Side-chain swaps in an antibody Fv against a bacteriophage N4 receptor subunit

The starting design was an antibody Fv modelled against a largely helical surface of the bacteriophage N4 receptor outer membrane subunit from Planctomycetota.

Target sequence: MSDDQQNPDQMYDAANALKDAGDLEGAVEALFKVLEVDPDHLHANMALGVHLQKLGRLDESIKHAVRVTEIQPDDPFSFTQLSVIYQRCGRIPEAEDAMAQAHVLQGRPASTGQPDSSQHAGGGNG

Starting design: VH: QVQLVQSGAEVKKPGASVKVSCKASGYTFTSYSINWVRQAPGQGLEWMGEISRKVGFTYYDEKFQGRVTMTRDTSISTAYMELSRLRSDDTAVYYCARDESASDYGMDYWGQGTTVTVSS VL: DIQMTQSPSFLSASVGDRVTITCRASQSIYKNLAWYQQKPEKAPKRLIYKASTLDSGVPSRFSGSGSGTEFTLTISSLQPEDFATYYCQQYHSASKTFGQGTKLEIK

In silico complex, binder last:
Amino acid sequence: MSDDQQNPDQMYDAANALKDAGDLEGAVEALFKVLEVDPDHLHANMALGVHLQKLGRLDESIKHAVRVTEIQPDDPFSFTQLSVIYQRCGRIPEAEDAMAQAHVLQGRPASTGQPDSSQHAGGGNG
Amino acid sequence: QVQLVQSGAEVKKPGASVKVSCKASGYTFTSYSINWVRQAPGQGLEWMGEISRKVGFTYYDEKFQGRVTMTRDTSISTAYMELSRLRSDDTAVYYCARDESASDYGMDYWGQGTTVTVSS
Amino acid sequence: DIQMTQSPSFLSASVGDRVTITCRASQSIYKNLAWYQQKPEKAPKRLIYKASTLDSGVPSRFSGSGSGTEFTLTISSLQPEDFATYYCQQYHSASKTFGQGTKLEIK
């Protein structure tokens, strides 16, 4: 890799520093630059979900919250975050589906590698 | 070798429902999202919604909220779009299209389209 | 929803012409824009993603540029097979929206 390519984790740390300094809009701008390098960067997507919701950019917030569940499909807290964001966006059936998935995962043995997402988790048919 | 093959043309009366299928092959079905896009005669492309990769959560455009249901059966690599309470202005070609999983770069492969005609 | 406005809606051109189609977003979408080509009675085909990256197998006469709110698709020397309708699409938000299309016709 050439010296010109930025490390996305270092870019994320810089974006988080902007947020800590009270510059939420600047943090969002920097986080989108992280995603230009690594679109599935976990912490950048998590932060965008939160920060965009706080800024009232709800449709963008949903995209990143959904992306977190795609990166970590076995993490129940990713789905509780998604449920909260859906609720704040007025998407109640979607919020209920996300919370139901979180409950399914909380009832699963921690060692299972197989997703519980086949027929039962599909399609928002809650 | 990626293919999306859709179900055949449908003729429906106002008030009915239609369910279009989209069978995927040549890739790991759950690693990509499936989007549904329609096109009324002589009109542009209109995004309807998406069923996400992995767990398969849905997100619908507000225009269709309450009338559309997107589902999938991962055991046969097939996605479905059902549109209810059909009206004549729902006459369109309906496409399924996958979104590239690694990068969210828009829709790289499209089905051949399914013509739905709604007439009294 | 993020609105995508294409210009022009119709374009008449001759083989060999250089053509430019523009797309404007109602808010910054960064580089989260794709261009599609659609021929009559066919599904759309993606040409460009990330505003400027050519899809595999797309001829080099196609190019894309822009970021933020203004984007262009350029065909440097129009070929007979390029007469089609072209769409931009943002994928920056969860609601993905298309421009209204630009129909490119032979003069």
């Amino acid at each position: 890799m050439s010296d010109d390519q930025q490390n996305p984790d270092q870019m994320y740390d810089a974006a988080n520093a902007l947020k800590d300094a009270g510059d939420l809009e600047g943090a969002v701008e920097a986080l989108f630059k992280v995603l230009e390098v690594d679109p599935d960067h976990l912490h950048a997507n998590m932060a965008l979900g939160v920060h965009l919701q706080k800024l009232g950019r709800l449709d963008e917030s949903i995209k990143h919250a959904v992306r977190v569940t795609e990166i970590q499909p076995d993490d129940p807290f990713s789905f509780t975050q998604l449920s909260v964001i859906y609720q704040r966006c007025g998407r109640i059936p979607e919020a209920e589906d996300a919370m139901a998935q979180a409950h399914v995962l909380q009832g699963r043995p921690a060692s299972t590698g197989q997703p519980d997402s086949s027929q039962h988790a599909g399609g928002g048919n809650g | 070798q990626v293919q999306l093959v859709q179900s055949g043309a449908e003729v429906k009366k106002p008030g009915a429902s239609v369910k279009v299928s989209c069978k995927a092959s040549g890739y790991t079905f759950t690693s990509y999202s499936i989007n549904w896009v329609r096109q009324a005669p002589g009109q542009g492309l209109e995004w309807m919604g998406e069923i996400s990769r992995k767990v398969g959560f849905t997100y619908y455009d507000e225009k269709f909220q309450g009338r559309v249901t997107m589902t999938r059966d991962t055991s046969i690599s097939t996605a479905y779009m059902e549109l209810s309470r059909l009206r004549s202005d729902d006459t369109a070609v309906y496409y399924c299209a996958r979104d590239e999983s690694a990068s969210d770069y828009g829709m790289d492969y499209w089905g051949q389209g399914t013509t739905v005609t709604v007439s009294s | 929803d993020i609105q995508m406005t294409q210009s022009p809606s119709f374009l008449s051109a001759s083989v060999g012409d250089r053509v430019t189609i523009t797309c404007r977003a109602s808010q910054s979408i960064y580089k989260n824009l794709a261009w599609y080509q659609q021929k009559p009675e066919k599904a759309p085909k993606r040409l460009i993603y990330k505003a400027s990256t050519l899809d595999s197998g797309v001829p080099s006469r196609f190019s894309g540029s822009g970021s933020g709110t203004e984007f262009t698709l350029t065909i440097s020397s129009l070929q007979p097979e390029d007469f089609a309708t072209y769409y931009c699409q943002q994928y920056h938000s969860a609601s993905k929206t298309f421009g209204q299309g630009t129909k490119l016709e032979i003069k």

All structures, and all verdicts on whether a swap strengthened, weakened or preserved binding, came from computation rather than measurement. Numbering is sequential along each chain. Binder residues are marked heavy or light, and unmarked residues belong to the target.

Heavy V55 and heavy F57 lay against the patch around target F79, and heavy Y59 rested on I62, Y86 and R91. Heavy R53 formed salt bridges with D40 and E70, as did heavy D104 with K63 and R67. Light CDR3 hydrogen bonded to D59, E60 and K63, while light Y30 met E29 and F32. Each variant was made from, and compared with, the best design so far, called the parent.

Heavy G56P + light H92F was predicted to bind far more weakly. The complex could not be modelled reliably. Light H92 had leaned on F32 and hydrogen bonded to E60, a bond that a phenylalanine side chain cannot make. Heavy G56 had no stable contact, but proline may have strained its loop. Either swap could have been responsible.

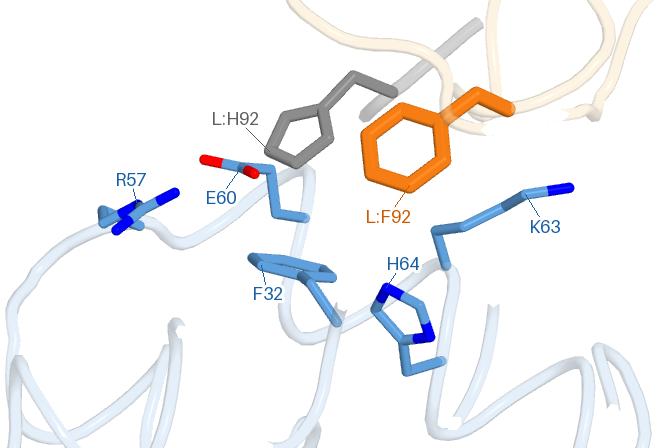
Light H92F is shown with the old side chain in gray, the new one in orange, and target residues including F32, E60 and K63 in blue. Throughout, dashed lines are the polar contacts of just the one model drawn; the text follows the consensus of the predictions, so the two can differ.

Heavy F57L + light T95 in place of serine, written light S95T, improved predicted binding and became the parent. The phenylalanine had spanned F79, L82, D97, A98 and Q101, whereas the smaller leucine settled on F79. Threonine kept serine's hydrogen bonds to D59. The pose shifted, and heavy Q65 lost its hydrogen bond to E94. Leucine may have allowed better seating, but the contacts alone did not explain the gain.

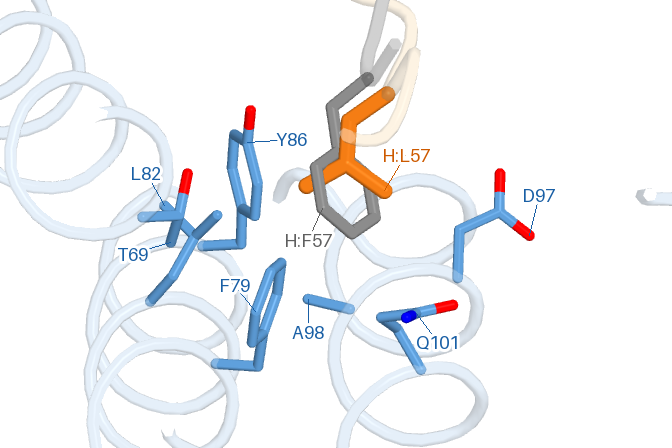
Heavy F57L is shown among target residues including F79, L82, D97, A98 and Q101.

Heavy S101G + heavy A102P left predicted binding about unchanged, and the parent was kept. The serine had only grazed R67, and glycine made no lasting contact. Proline gave up alanine's backbone hydrogen bond to R67 and merely brushed D40 and R67, which suggested that this bond was dispensable.

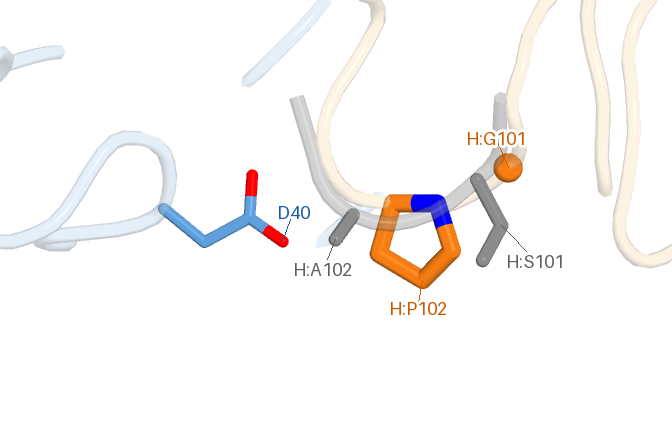
Heavy S101G + heavy A102P is shown with target D40.

Heavy S33H + heavy S52L + heavy A102P was predicted to be roughly neutral and was not carried forward. Histidine reached E70, leucine firmed up a marginal contact with V66, and proline lay against D40, E70 and I71 while keeping the backbone bond to R67. Contacts also appeared elsewhere, but heavy R53 lost its salt bridge to D40, so gains and losses may have cancelled.

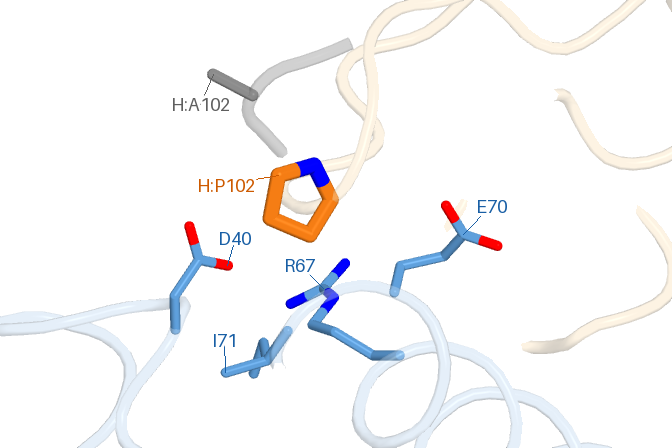
Heavy A102P is shown with target D40, R67, E70 and I71, with the old binder laid onto the new pose.

Heavy R53V + heavy D104E + light Y30W brought a large predicted loss, with no trustworthy pose. Valine removed the charge that had paired with D40 and E70. Glutamate lengthened the side chain that had bridged to K63, and tryptophan added bulk where tyrosine had met E29 and F32. Losing the arginine was a plausible cause, though it was not isolated.

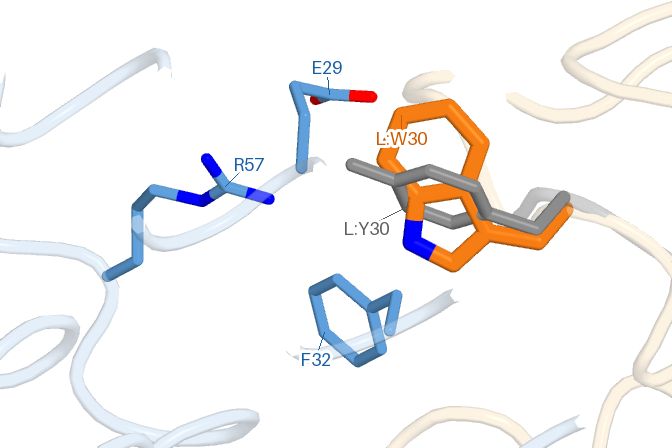
Light Y30W is overlaid on the earlier pose beside target E29, F32 and R57.

With heavy S33H + heavy A102P, computed binding went down sharply. Histidine again reached E70 and proline touched D40, but the backbone bond to R67 was gone. The pose shifted, heavy R53 lost D40, and heavy K54 lost E70. This variant differed from the neutral triple swap only in lacking heavy S52L, so leucine against V66 apparently compensated for an otherwise harmful pair.

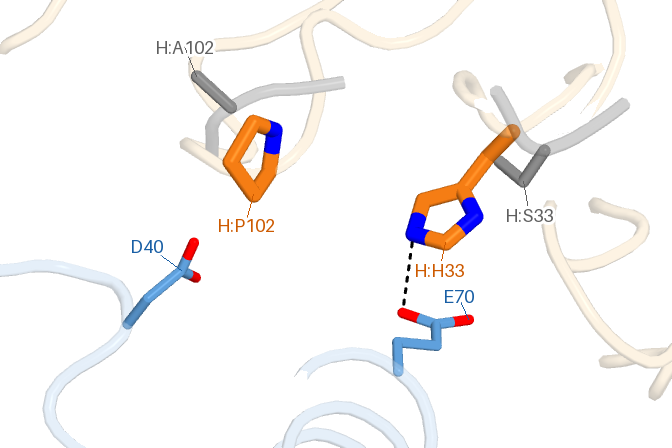
Heavy S33H + heavy A102P is shown with target D40 and E70.

Heavy K54Q + heavy Y59K + light Y30R reduced predicted binding. Glutamine stayed against E70, and arginine formed salt bridges with E29 and E36. Heavy K59 paired with target D59 and still touched I62, but it gave up the ring's packing against Y86 and R91 and put a positive charge near R91. That cost may have outweighed the new salt bridges, which often contribute little on exposed surfaces.

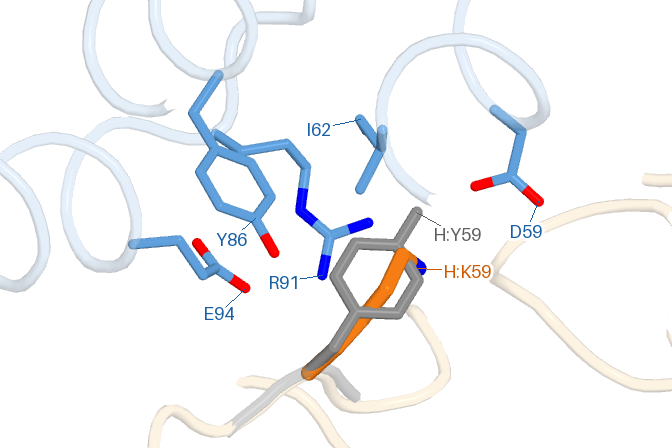
Heavy Y59K is shown with target D59, I62, Y86, R91 and E94.

Heavy L57Q + heavy Y59H + light T95Q was predicted to be deleterious. Heavy Q57 lay against L82 and A98 instead of F79. Histidine preserved tyrosine's packing but hydrogen bonded to Y86 rather than D59 and R91, and light Q95 held D59 only through its backbone. A polar amide on a hydrophobic patch and a looser hold on D59 were both possible costs.

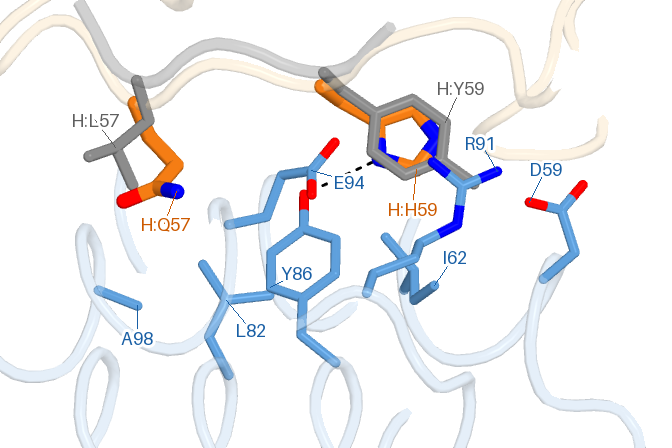
Heavy L57Q + heavy Y59H is shown among target residues including D59, L82, Y86, R91 and A98.

Heavy S33H + heavy S101G was predicted to bind much more weakly, and its placement was uncertain. Neither serine had made a firm contact, so lost contacts did not explain the result. Since the glycine had been tolerated earlier, suspicion fell on the histidine, which had been tolerated only alongside heavy S52L.

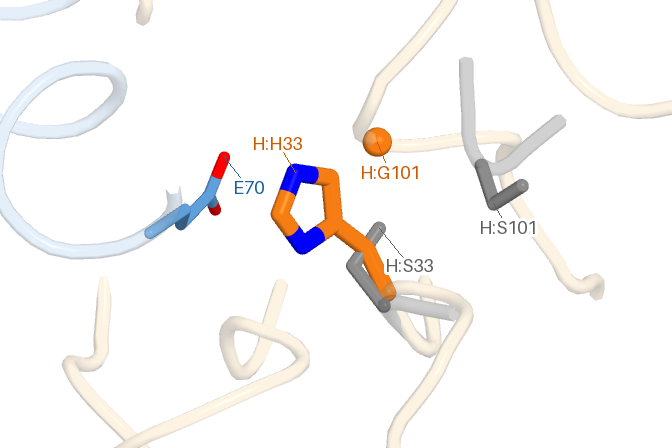
Heavy S33H + heavy S101G is superimposed on the earlier pose with target E70.

Heavy A102E + heavy D104K greatly reduced predicted binding and gave no dependable model. Heavy D104 had formed a salt bridge with K63, so lysine probably set like charges against each other near K63 and R67. Glutamate, replacing the alanine whose backbone had bonded to R67, may also have contributed.

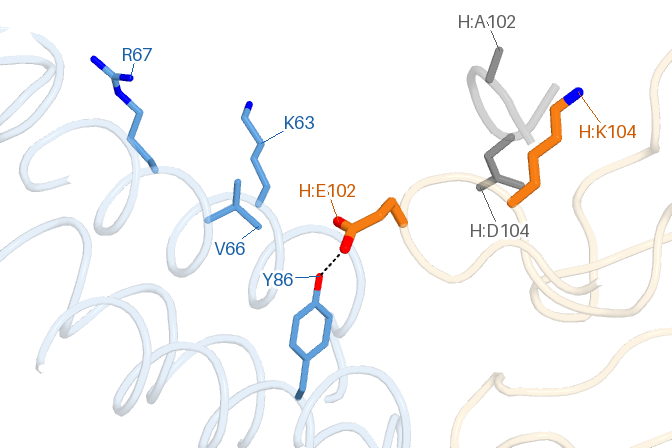
Heavy A102E + heavy D104K is shown with target K63, V66, R67 and Y86.

For heavy Y59F + heavy S103D + light Y30H, computed binding stayed about level, and the parent remained. Phenylalanine lost the hydrogen bonds to D59 and R91 but still rested on I62, Y86 and R91, suggesting that the ring mattered more than its hydroxyl. Aspartate made fuller contact with P39 than serine had, and histidine kept the bond to E29 and the contact with F32. Heavy K54 slipped off E70.

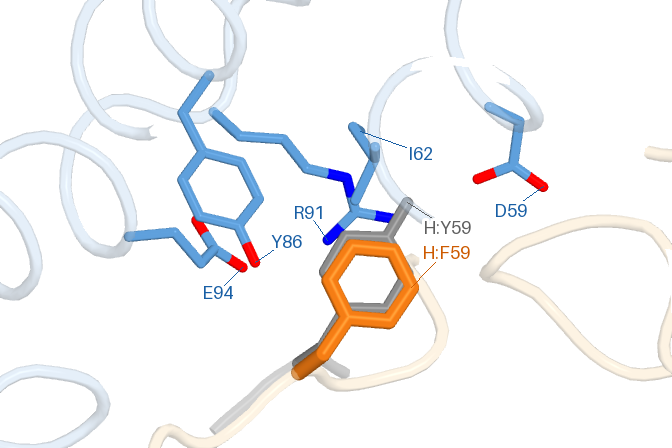
Heavy Y59F is shown with target D59, I62, Y86, R91 and E94.

Heavy L57Q + light S93H was predicted to be strongly deleterious. No convincing pose emerged. Light S93 had fitted against D59 and E60 and hydrogen bonded to D59, where histidine may have been too bulky. The glutamine replaced the leucine on F79, but it had already appeared in a variant with a milder loss, making the histidine the likelier source of the extra damage.

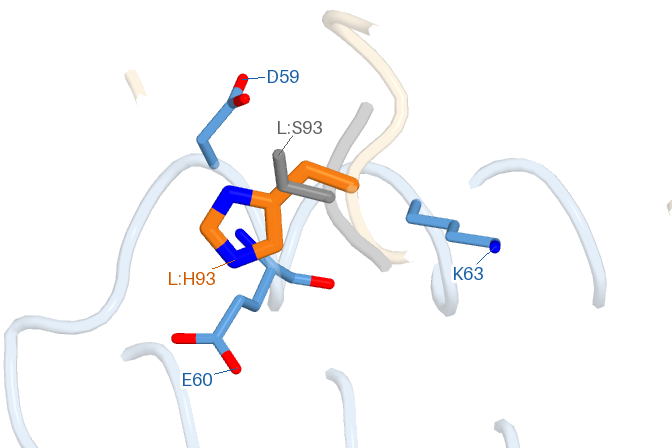
Light S93H is overlaid on the earlier pose beside target D59, E60 and K63.

Heavy S52Q + heavy S101G + light Y30F was predicted to bind more tightly and became the parent. Glutamine rested on V66, which serine had only skimmed, while glycine gave up a faint contact with R67. Phenylalanine stayed against E29 and F32 without tyrosine's hydrogen bond. The pose shifted, and heavy K54 gained a hydrogen bond to the E70 backbone. Filling the space by V66 echoed heavy S52L and may have helped, although no single swap could be credited.

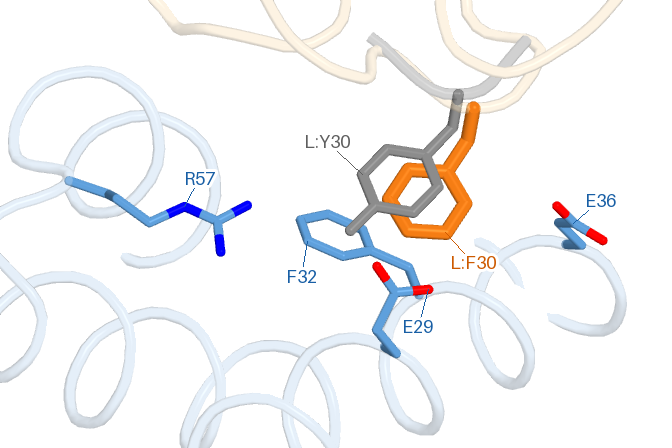
Light Y30F is shown with target E29, F32, E36 and R57.

Heavy K54N + heavy T58S + heavy Y105I gave a predicted loss. In a shifted pose, asparagine kept the bond to the E70 backbone and the contact with P73, but no longer lay along E70. The other swaps removed only glancing contacts with G122 and P39. Lysine's length and positive charge may have suited the acidic E70 better.

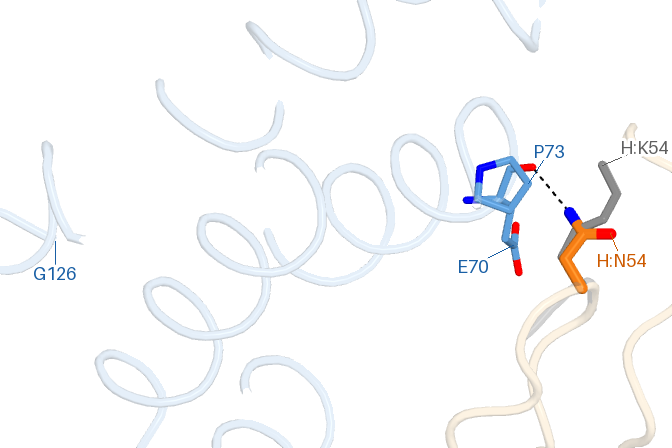
Heavy K54N is shown with target E70, P73 and G126.

With heavy I51F + heavy G56D, computed binding fell steeply, and the binder could not be placed with confidence. Both original residues had only brushed the target's tail around G122, so contacts offered little explanation. Phenylalanine may have crowded the base of heavy CDR2, or the loop may have needed glycine's backbone freedom, consistent with the earlier loss involving heavy G56P.

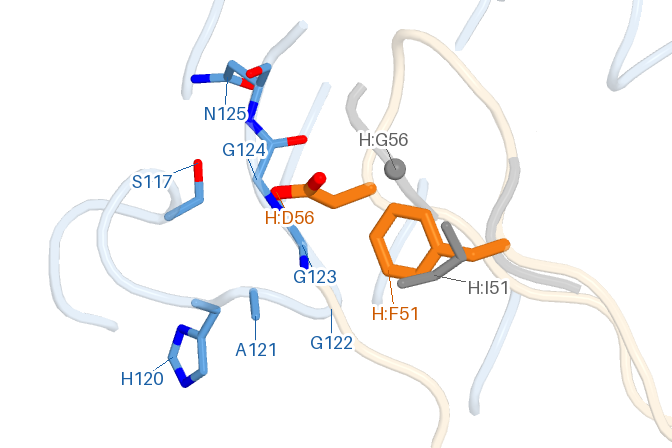
Heavy I51F + heavy G56D is laid onto the earlier pose with target residues including A121, G122 and G123.

Heavy I51A + heavy Q52Y + light H92I produced a large predicted loss and left the pose unresolved. Alanine may have removed support beneath heavy CDR2, and tyrosine may have been too large for glutamine's place on V66. Isoleucine could reproduce neither histidine's ring against F32 nor its hydrogen bond to E60. These effects could not be separated.

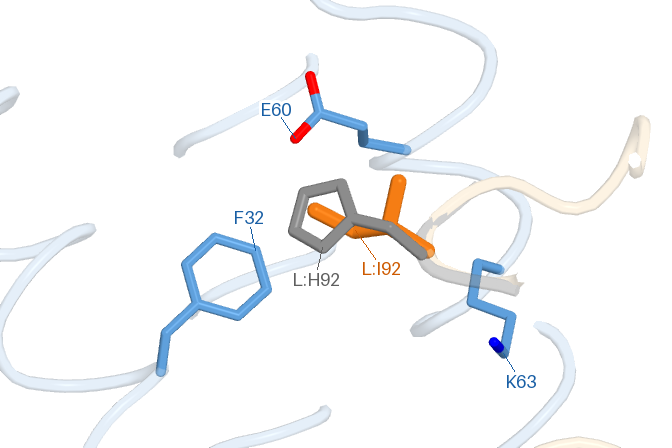
Light H92I is superimposed on the earlier pose with target F32, E60 and K63.

The best design overall carried heavy S52Q + heavy F57L + heavy S101G + light Y30F + light S95T, and it was predicted to bind far more tightly than the starting design.

Final design: VH: QVQLVQSGAEVKKPGASVKVSCKASGYTFTSYSINWVRQAPGQGLEWMGEIQRKVGLTYYDEKFQGRVTMTRDTSISTAYMELSRLRSDDTAVYYCARDEGASDYGMDYWGQGTTVTVSS VL: DIQMTQSPSFLSASVGDRVTITCRASQSIFKNLAWYQQKPEKAPKRLIYKASTLDSGVPSRFSGSGSGTEFTLTISSLQPEDFATYYCQQYHSATKTFGQGTKLEIK

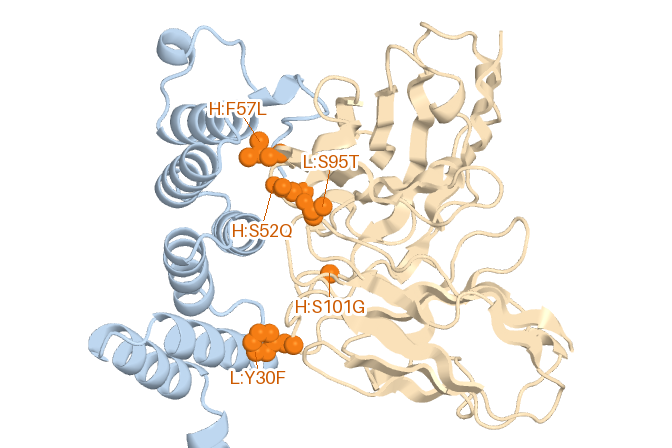
The whole final complex is shown with the target in pale blue, the binder in pale orange, and side chains that differ from the start as orange spheres.

Because swaps came in groups, the preferences at single positions remained inferences. On the target's hydrophobic surface, the predictions favored a medium-sized side chain such as glutamine at heavy 52 against V66, leucine at heavy 57 beside heavy V55 on F79, and tyrosine or phenylalanine at heavy 59 against I62, Y86 and R91. At light 30 they favored a modest aromatic ring against F32, with no need for a hydroxyl.

On the charged surface, the favored designs kept long, positive side chains at heavy 53 and 54 near E70, and aspartate at heavy 104 facing K63 and R67. They also kept the light CDR3 hydrogen bonds to D59, E60 and K63, with histidine at light 92 and small residues at light 93 to 95. The predictions argued against positive charge at heavy 59 or 104, glutamine at heavy 57, bulk at light 93, histidine at heavy 33 while heavy 52 remained serine, and replacing heavy I51, heavy G56 or light H92.